Designing an antibody Fv against a Streptomyces AraC family transcriptional regulator

This site on an AraC family transcriptional regulator from Streptomyces poses a problem of mixed chemistry. Arginines and an aspartate lie among small polar residues and exposed hydrophobic side chains. A binder must cover the greasy patches while compensating the polar groups for the water it displaces.

Target sequence: MTTPALNLGAATTAQLAGQAWDAIRVPRSIGLLTLNILGARSGAVIEDGLALYWLVPIGTATGWDITGTTVLSAGARVSVPPARRMAGPGPFWRVCPGDTWLTDADTLRAAVEDAYQPEAAR

Starting heavy and light variable domains: VH: QVQLVQSGAEVKKPGASVKVSCKASGYTFTNYDMHWVRQAPGQGLEWMGYIFPGNGITKYNEKFRGKATMTSDTSASTAYMELSSLRSDDTAVYYCARLLDSSDDFLYWGQGTTVTVSS VL: DIVMTQSPSTLSASVGDRVTITCKASQDILFYLAWYQQKPGKAPKLLISDADTLASGVPSRFSGSGSGTEFTLTISSLQPDDFATYFCQQGYDAPLTFGQGTKLEIK

Backbone model:
Amino acid sequence: MTTPALNLGAATTAQLAGQAWDAIRVPRSIGLLTLNILGARSGAVIEDGLALYWLVPIGTATGWDITGTTVLSAGARVSVPPARRMAGPGPFWRVCPGDTWLTDADTLRAAVEDAYQPEAAR
Amino acid sequence: QVQLVQSGAEVKKPGASVKVSCKASGYTFTNYDMHWVRQAPGQGLEWMGYIFPGNGITKYNEKFRGKATMTSDTSASTAYMELSSLRSDDTAVYYCARLLDSSDDFLYWGQGTTVTVSS
Amino acid sequence: DIVMTQSPSTLSASVGDRVTITCKASQDILFYLAWYQQKPGKAPKLLISDADTLASGVPSRFSGSGSGTEFTLTISSLQPDDFATYFCQQGYDAPLTFGQGTKLEIK
């Protein structure tokens, strides 16, 4: 079993999901809440446009069905910023990739579902 | 079948305010940002900002900060945009719009609300 | 702010023509480019997402191409329903910005 690879170069590049990793696109408003809920459990996160993208293990997001979010897998493009680019303009790392840069799909699902719950329930 | 239905046309005098409504149906209102886009007569489209009805978070295009106030009523599945201190150059069609799930592109649009500011 | 510049501003063409509209971005926006069609008194209608992906229900005579700073919308065989104003929009960075529009008129 090969270790998944993330290509980090000198410039932001469009890279294909579904080869070494999948991604989950979450609207920025929900994504910021999700990130707070995850805390240290979050792997790498890209902020791009009006959304946050979580990098997740390939294939583990197959059952992903949260309304408002999108699974990016085979054929989908994700803009990957250079290592340690932590501010705009354009795509940047909200959470930089470290040694463990993928977020567990079930952990992410639970956090996203919690972020969508009404504020009064918290 | 997502549907966005806006309030009717408004004619206002300079200095007044106006509140445009956008009633959403066919999707979970609290799960998606509601955007506002304006189009002045004979001109292009300008993104004004959004509100997230789930928790009230807003983001404004700096050009419209202080001019526009975006709010929502989750029990009515309705977003609002209020324009204050109206001037003649606020005359435009104002659209509410919702993005695709997969990109920052506007798939769903309200029919538009014409706001006319004249003496 | 990312400035989107369309050309031409007005285009006259006949039914059956192949037409091309160009949109230039003031900086690299990768593939984050959408195209919209707008008819008088109506809201814009999304045609193309992500530079080249046809929106659901849009006729296949519409196509998009480009990346980086230059993008094109092509209508391969112009139909009567296609006379409208066309806008590009970048989704790369907030504020989201639109081109000034291209009015496609019947010759």
């Amino acid at each position: 079993m090969t270790t998944p690879a993330l290509n980090l170069g000198a410039a932001t590049t469009a890279q294909l999901a579904g080869q070494a990793w999948d991604a989950i696109r979450v609207p920025r408003s929900i994504g910021l809440l999700t990130l707070n809920i995850l805390g240290a459990r979050s792997g790498a996160v890209i902020e791009d446009g009006l959304a946050l993208y979580w990098l997740v293990p390939i294939g583990t997001a197959t059952g992903w069905d949260i309304t408002g979010t999108t699974v990016l897998s085979a054929g989908a493009r994700v803009s990957v910023p250079p290592a340690r680019r932590m501010a705009g303009p354009g795509p940047f790392w909200r959470v930089c990739p470290g040694d463990t840069w993928l977020t567990d799909a079930d952990t992410l699902r639970a956090a996203v579902e919690d972020a969508y719950q009404p504020e009064a329930a918290r | 079948q997502v549907q966005l239905v806006q309030s009717g046309a408004e004619v206002k005098k300079p200095g007044a305010s106006v509140k445009v409504s956008c009633k959403a149906s066919g999707y979970t209102f609290t799960n998606y940002d509601m955007h506002w886009v304006r189009q002045a007569p004979g001109q292009g489209l300008e993104w004004m900002g959004y509100i997230f009805p789930g928790n009230g978070i807003t983001k404004y295009n700096e050009k419209f900060r202080g001019k526009a106030t975006m709010t929502s009523d989750t029990s009515a599945s309705t977003a609002y945009m209020e324009l204050s201190s109206l001037r003649s150059d606020d005359t435009a069609v104002y659209y509410c719009a919702r993005l695709l799930d997969s990109s920052d592109d506007f798939l769903y649009w309200g029919q538009g609300t014409t706001v006319t500011v004249s003496s | 702010d990312i400035v989107m510049t369309q050309s031409p501003s007005t285009l006259s063409a006949s039914v059956g023509d192949r037409v091309t509209i160009t949109c230039k971005a003031s900086q690299d926006i990768l593939f984050y480019l959408a195209w919209y069609q707008q008819k008088p008194g109506k809201a814009p209608k999304l045609l193309i997402s992500d530079a080249d992906t046809l929106a659901s229900g849009v006729p296949s005579r519409f196509s998009g191409s480009g990346s980086g700073t230059e993008f094109t919308l092509t209508i391969s065989s112009l139909q009567p329903d296609d006379f409208a104003t066309y806008f590009c929009q970048q989704g790369y960075d907030a504020p989201l910005t639109f081109g000034q529009g291209t009015k496609l008129e019947i010759k």

Numbering is sequential along each chain and follows no antibody scheme. Binder residues are marked heavy or light. All structures and binding changes described here are a computational model's predictions, not laboratory observations. Each mutant is made from and compared with the current lead, initially the starting design.

1. Heavy Asp104, in CDR-H3, forms a salt bridge with target Arg25, lies against target Gly49 and Leu50, and hydrogen bonds to that leucine's backbone. What does mutating heavy Asp104 to Glu do? Prediction: Computed affinity is about the same, and the current lead stays. Glutamate keeps the salt bridge and the Leu50 packing, and hydrogen bonds to target Tyr53. It also loses the backbone bond and brings its charge near target Asp48, so gains and costs may cancel.

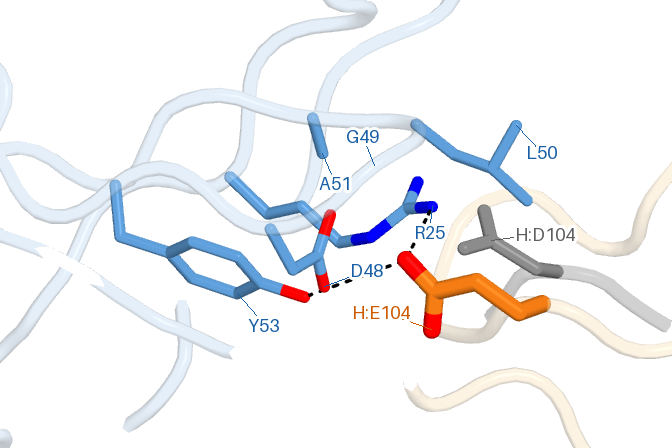
Heavy Asp104 to Glu, with the old side chain gray, the new one orange, and target residues including Arg25, Asp48, Leu50 and Tyr53 blue. Each close-up shows one of several predicted models, with close polar atoms joined by dashes; the text counts only contacts that most of the models share.

2. Heavy Asn31, in CDR-H1, rests against target Tyr116. How does heavy Asn31 to Ser fare? Prediction: The calculation has no real preference, and the mutation is not kept. Serine touches target Thr67 and bonds through its backbone to Tyr116, which heavy Phe52 now also contacts. Either small polar residue seems adequate here.

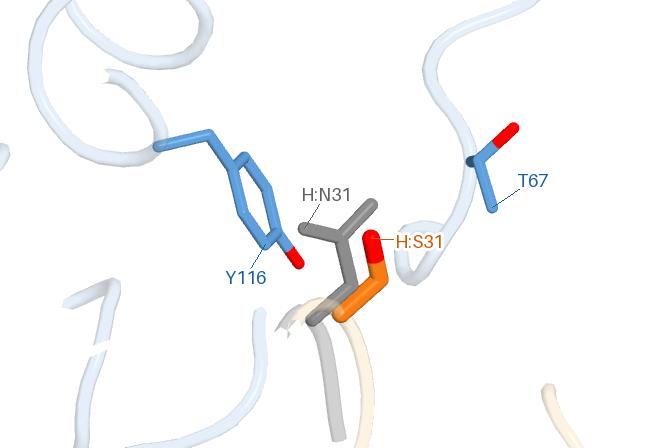
Heavy Asn31 to Ser beside target Thr67 and Tyr116.

3. Light Phe31, in CDR-L1, lies against target Ala14 and Arg77. What follows from light Phe31 to Tyr? Prediction: Expected binding is essentially unchanged, so phenylalanine stays. Tyrosine preserves the packing and adds hydrogen bonds to target Ser79 and the Arg77 backbone. Light Leu30 gains contact with target Thr12, while heavy Ser102 loses its packing against target Thr70. The new bonds may only repay the cost of shedding water.

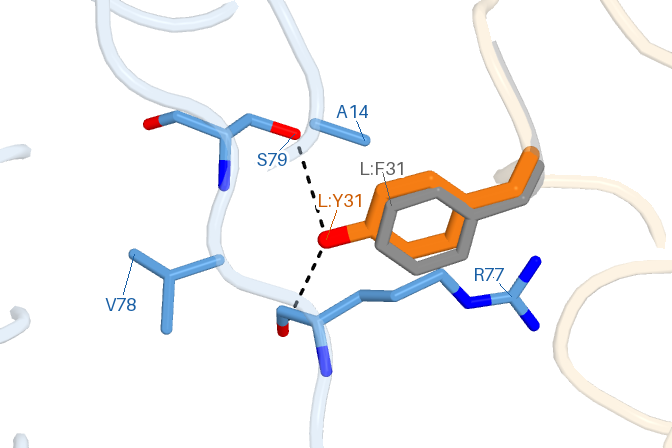
Light Phe31 to Tyr with target Ala14, Arg77, Val78 and Ser79.

4. Heavy Phe52, in CDR-H2, covers target Ser29 and Ile30. What is the effect of heavy Phe52 to Ile? Prediction: The mutant is strongly disfavored by the calculation and is dropped. The model cannot place it reliably on the target, leaving no new contacts to interpret. A branched aliphatic side chain may fit poorly where a flat ring sat.

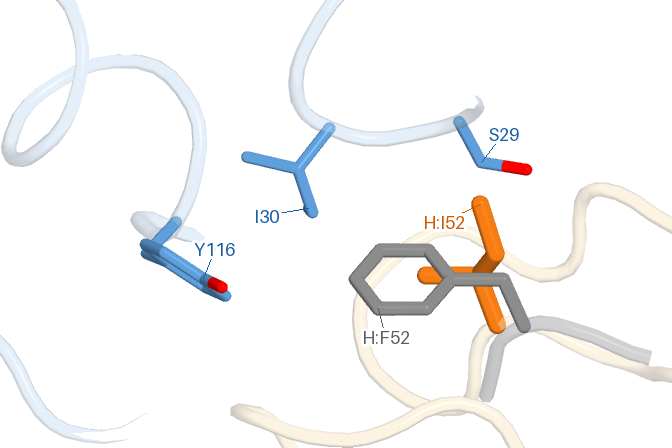
Heavy Phe52 to Ile near target Ser29, Ile30 and Tyr116.

5. Mutating heavy Asp104 to Leu removes the carboxylate that pairs with target Arg25 beside target Gly49 and Leu50. How does this mutant compare? Prediction: Modelled affinity hardly moves, and the current lead stands. Of the original contacts, leucine retains only the packing against Leu50. The salt bridge appears dispensable in this design, perhaps because hydrophobic contact makes up for it.

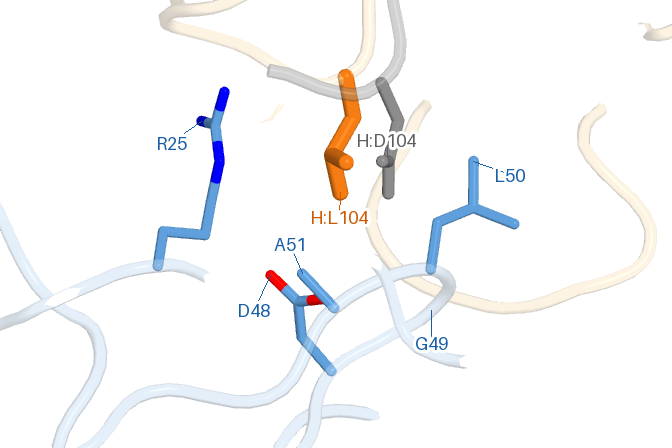
Heavy Asp104 to Leu among target Arg25, Asp48, Gly49 and Leu50.

6. Heavy Ser103, in CDR-H3, only grazes target Arg25. What comes of heavy Ser103 to Asn? Prediction: The mutant is expected to bind about equally well and is not adopted. Its backbone hydrogen bonds to Arg25, and heavy Asn31 gains a bond to the backbone of target Thr67. A backbone bond needs no particular side chain, which may be why asparagine adds little.

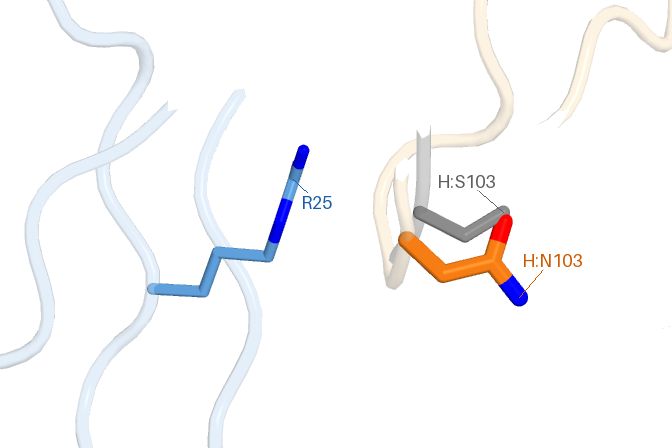
Heavy Ser103 to Asn next to target Arg25.

7. Light Asp93, in CDR-L3, touches target Pro89. How does the calculation treat light Asp93 to Thr? Prediction: It rates the two about level, so aspartate remains. Threonine exchanges the proline contact for a hydrogen bond to the backbone of target Gly90, apparently an even trade.

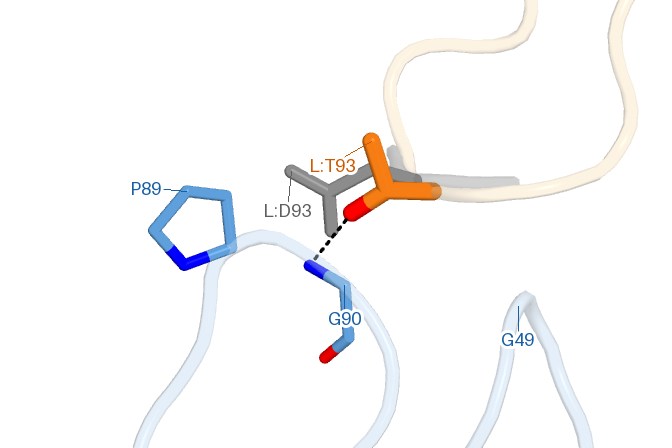
Light Asp93 to Thr with target Gly49, Pro89 and Gly90.

8. Light Gly91, also in CDR-L3, makes only glancing contact with target Gly49. What happens on mutating light Gly91 to Tyr? Prediction: Predicted affinity is much lower, and glycine is retained. No dependable bound arrangement emerges. There may be no room for a large ring, or the loop may need a backbone shape that glycine adopts most easily.

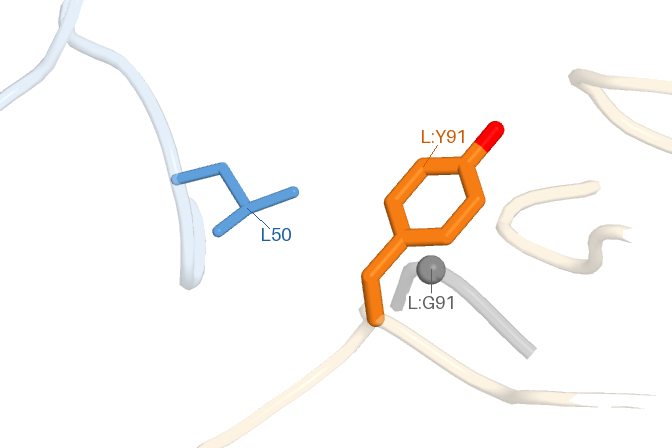
Light Gly91 to Tyr near target Leu50.

9. Light Phe31 to Met puts a flexible side chain where the ring meets target Ala14 and Arg77. What is the result? Prediction: This mutant is expected to be a far weaker binder and is set aside. Its position on the target is uncertain. Since tyrosine is tolerated, the likely requirement is an aromatic face, a shape well suited to lying along arginine.

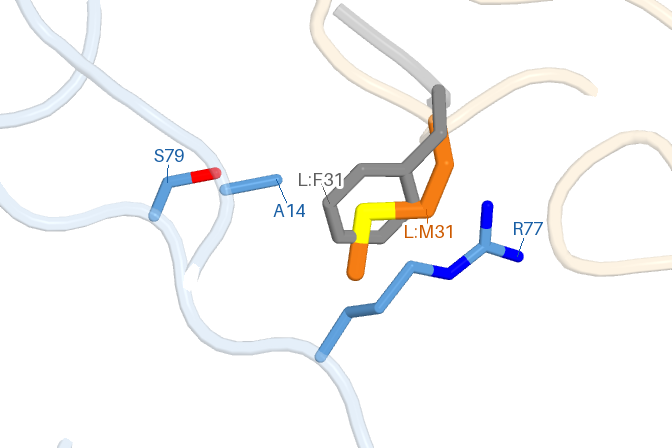
Light Phe31 to Met, laid onto the earlier design's pose, with target Ala14, Arg77 and Ser79.

10. Light Tyr32, in CDR-L1, packs against target Asp48 and Ser79 and hydrogen bonds to both. What does light Tyr32 to Lys do? Prediction: Predicted affinity is much higher, and the mutant becomes the current lead. Lysine gives up Ser79 and forms a salt bridge with Asp48. Nearby, light Leu30 gains packing against target Thr12 and Thr13, and light Phe31 against target Val78. A positive charge probably suits the aspartate better than a neutral hydroxyl, and the slimmer side chain may let the loop settle closer.

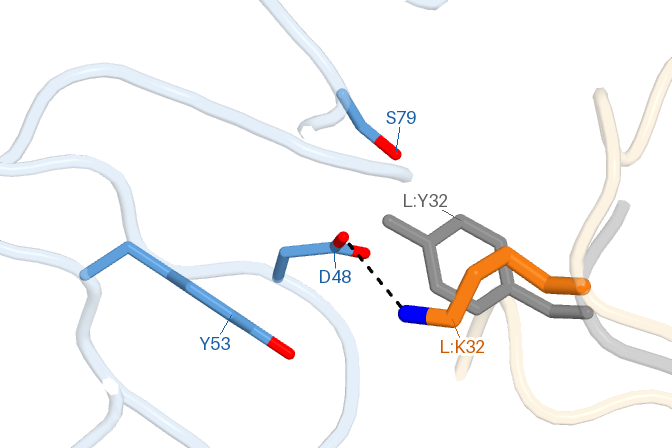
Light Tyr32 to Lys with target Asp48, Tyr53 and Ser79.

11. With light Lys32 in place, heavy Phe52 still rests on target Ser29 and Ile30. How does heavy Phe52 to His fare? Prediction: The mutant is favored by the calculation and becomes the current lead, carrying both mutations. Histidine keeps the same partners. Heavy Trp47 and Tyr50 gain packing against target Leu50, and heavy Asn55 bonds to the backbone of target Ser29. Heavy Tyr32 loses a bond to the backbone of target Gly68, and light Phe31 loses target Val78. A smaller, more polar ring may keep the flatness that isoleucine lacks while letting its neighbors approach.

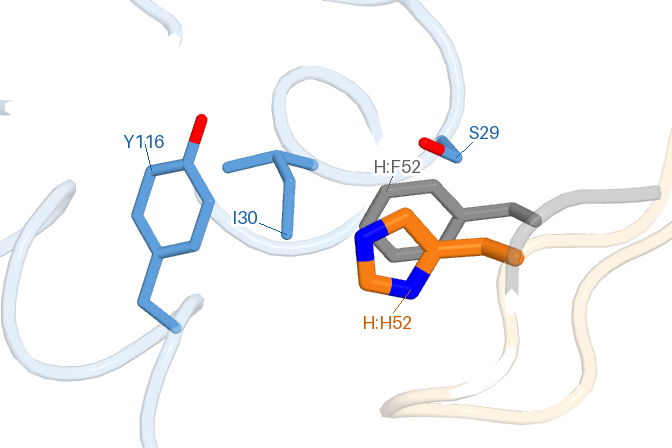
Heavy Phe52 to His beside target Ser29, Ile30 and Tyr116.

12. In the current lead, heavy Asp104 still pairs with target Arg25, touches target Gly49 and Leu50, and bonds to the Leu50 backbone. What follows from heavy Asp104 to Tyr? Prediction: A much weaker binder is expected, so the mutation is rejected. Tyrosine packs against target Asp48 and Leu50 and hydrogen bonds to Asp48 and the backbone of target Ala51, while heavy His52 gains a bond to target Ser29. However, the salt bridge disappears, heavy Lys59 leaves target Arg28 and Leu50, and heavy Asp101 leaves target Gly68. The bulky ring probably makes its contacts by displacing other parts of the interface.

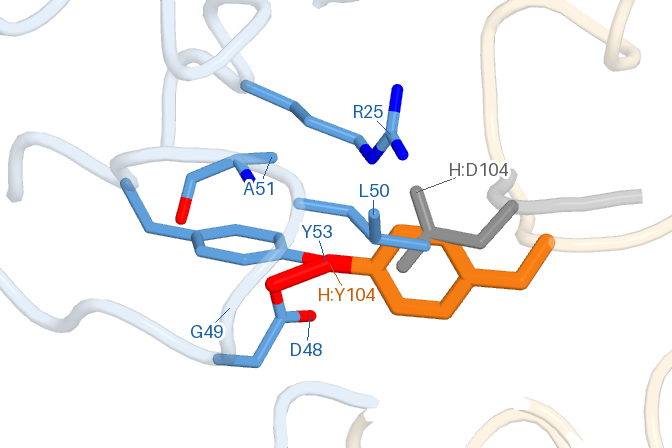
Heavy Asp104 to Tyr among target Arg25, Asp48, Leu50 and Ala51.

13. Heavy Tyr32, in CDR-H1, sits against target Thr67 and Gly68. What is the effect of heavy Tyr32 to Ala? Prediction: Computed affinity is roughly unchanged, and the current lead is kept. Alanine makes no lasting contact with the target, which suggests that the ring's packing contributes little.

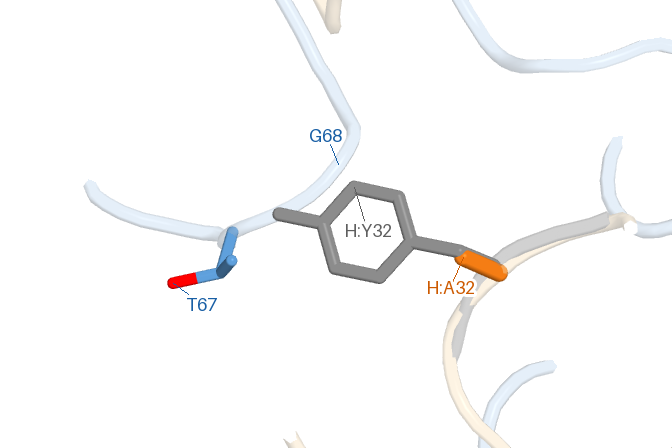
Heavy Tyr32 to Ala near target Thr67 and Gly68.

14. Heavy Asp104 to Thr places a small neutral residue where aspartate engages target Arg25, Gly49 and Leu50. How does it compare? Prediction: The mutant is disfavored by the calculation and is not carried forward. Threonine keeps only the Leu50 packing. Heavy His52 gains a bond to target Ser29, but heavy Trp47 loses target Leu50, and heavy Lys59 loses target Arg28 and Leu50. The missing salt bridge is an incomplete explanation, since leucine also lacks it. Threonine's short, branched shape may compensate less well, or the position may be more demanding in this lead than in the starting design, where leucine is tested.

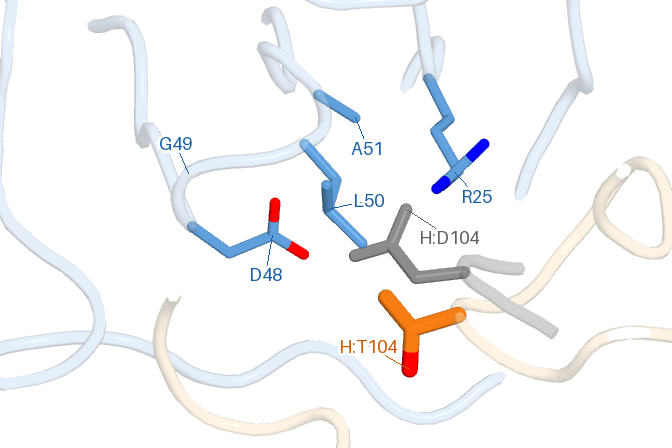
Heavy Asp104 to Thr with target Arg25, Asp48, Gly49 and Leu50.

The best design overall is mutant 11, which combines light Tyr32 to Lys with heavy Phe52 to His. Its predicted affinity is much higher than that of the start, and its interface is modelled with confidence.

Final sequences: VH: QVQLVQSGAEVKKPGASVKVSCKASGYTFTNYDMHWVRQAPGQGLEWMGYIHPGNGITKYNEKFRGKATMTSDTSASTAYMELSSLRSDDTAVYYCARLLDSSDDFLYWGQGTTVTVSS VL: DIVMTQSPSTLSASVGDRVTITCKASQDILFKLAWYQQKPGKAPKLLISDADTLASGVPSRFSGSGSGTEFTLTISSLQPDDFATYFCQQGYDAPLTFGQGTKLEIK

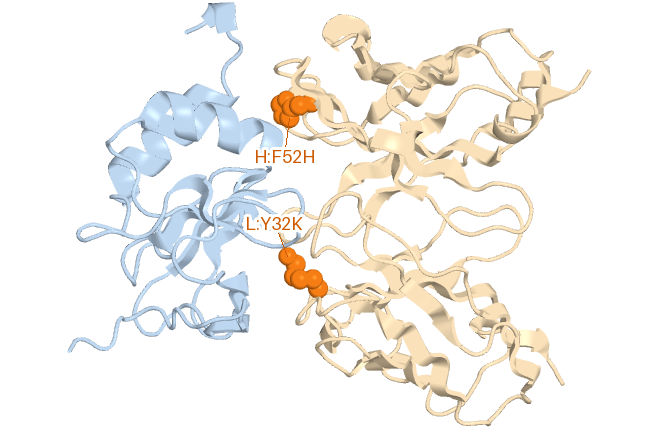
The whole final complex, with the target pale blue, the binder pale orange, and the side chains of light Lys32 and heavy His52 as orange spheres.

For this target, the predictions favor a positive side chain at light 32, facing target Asp48. They also favor flat rings at two positions: phenylalanine or tyrosine at light 31 against target Ala14 and Arg77, and histidine ahead of phenylalanine at heavy 52 against target Ser29 and Ile30. In the final model, heavy Trp47, heavy Tyr50 and light Leu96 gather around target Leu50, and light Asp52 pairs with target Arg77, although no mutant tests these binder residues. Aspartate is the best-supported choice at heavy 104, opposite target Arg25, with glutamate and leucine tolerated in the starting design. Heavy 31, 32 and 103 and light 93 are indifferent to the substitutions tried.

The predictions argue against isoleucine at heavy 52, methionine at light 31, tyrosine or threonine at heavy 104, and a bulky ring in place of light Gly91. Extra hydrogen bonds alone bring no clear computed gain. The favored side chains match the target's charge and shape while leaving their neighbors room to pack.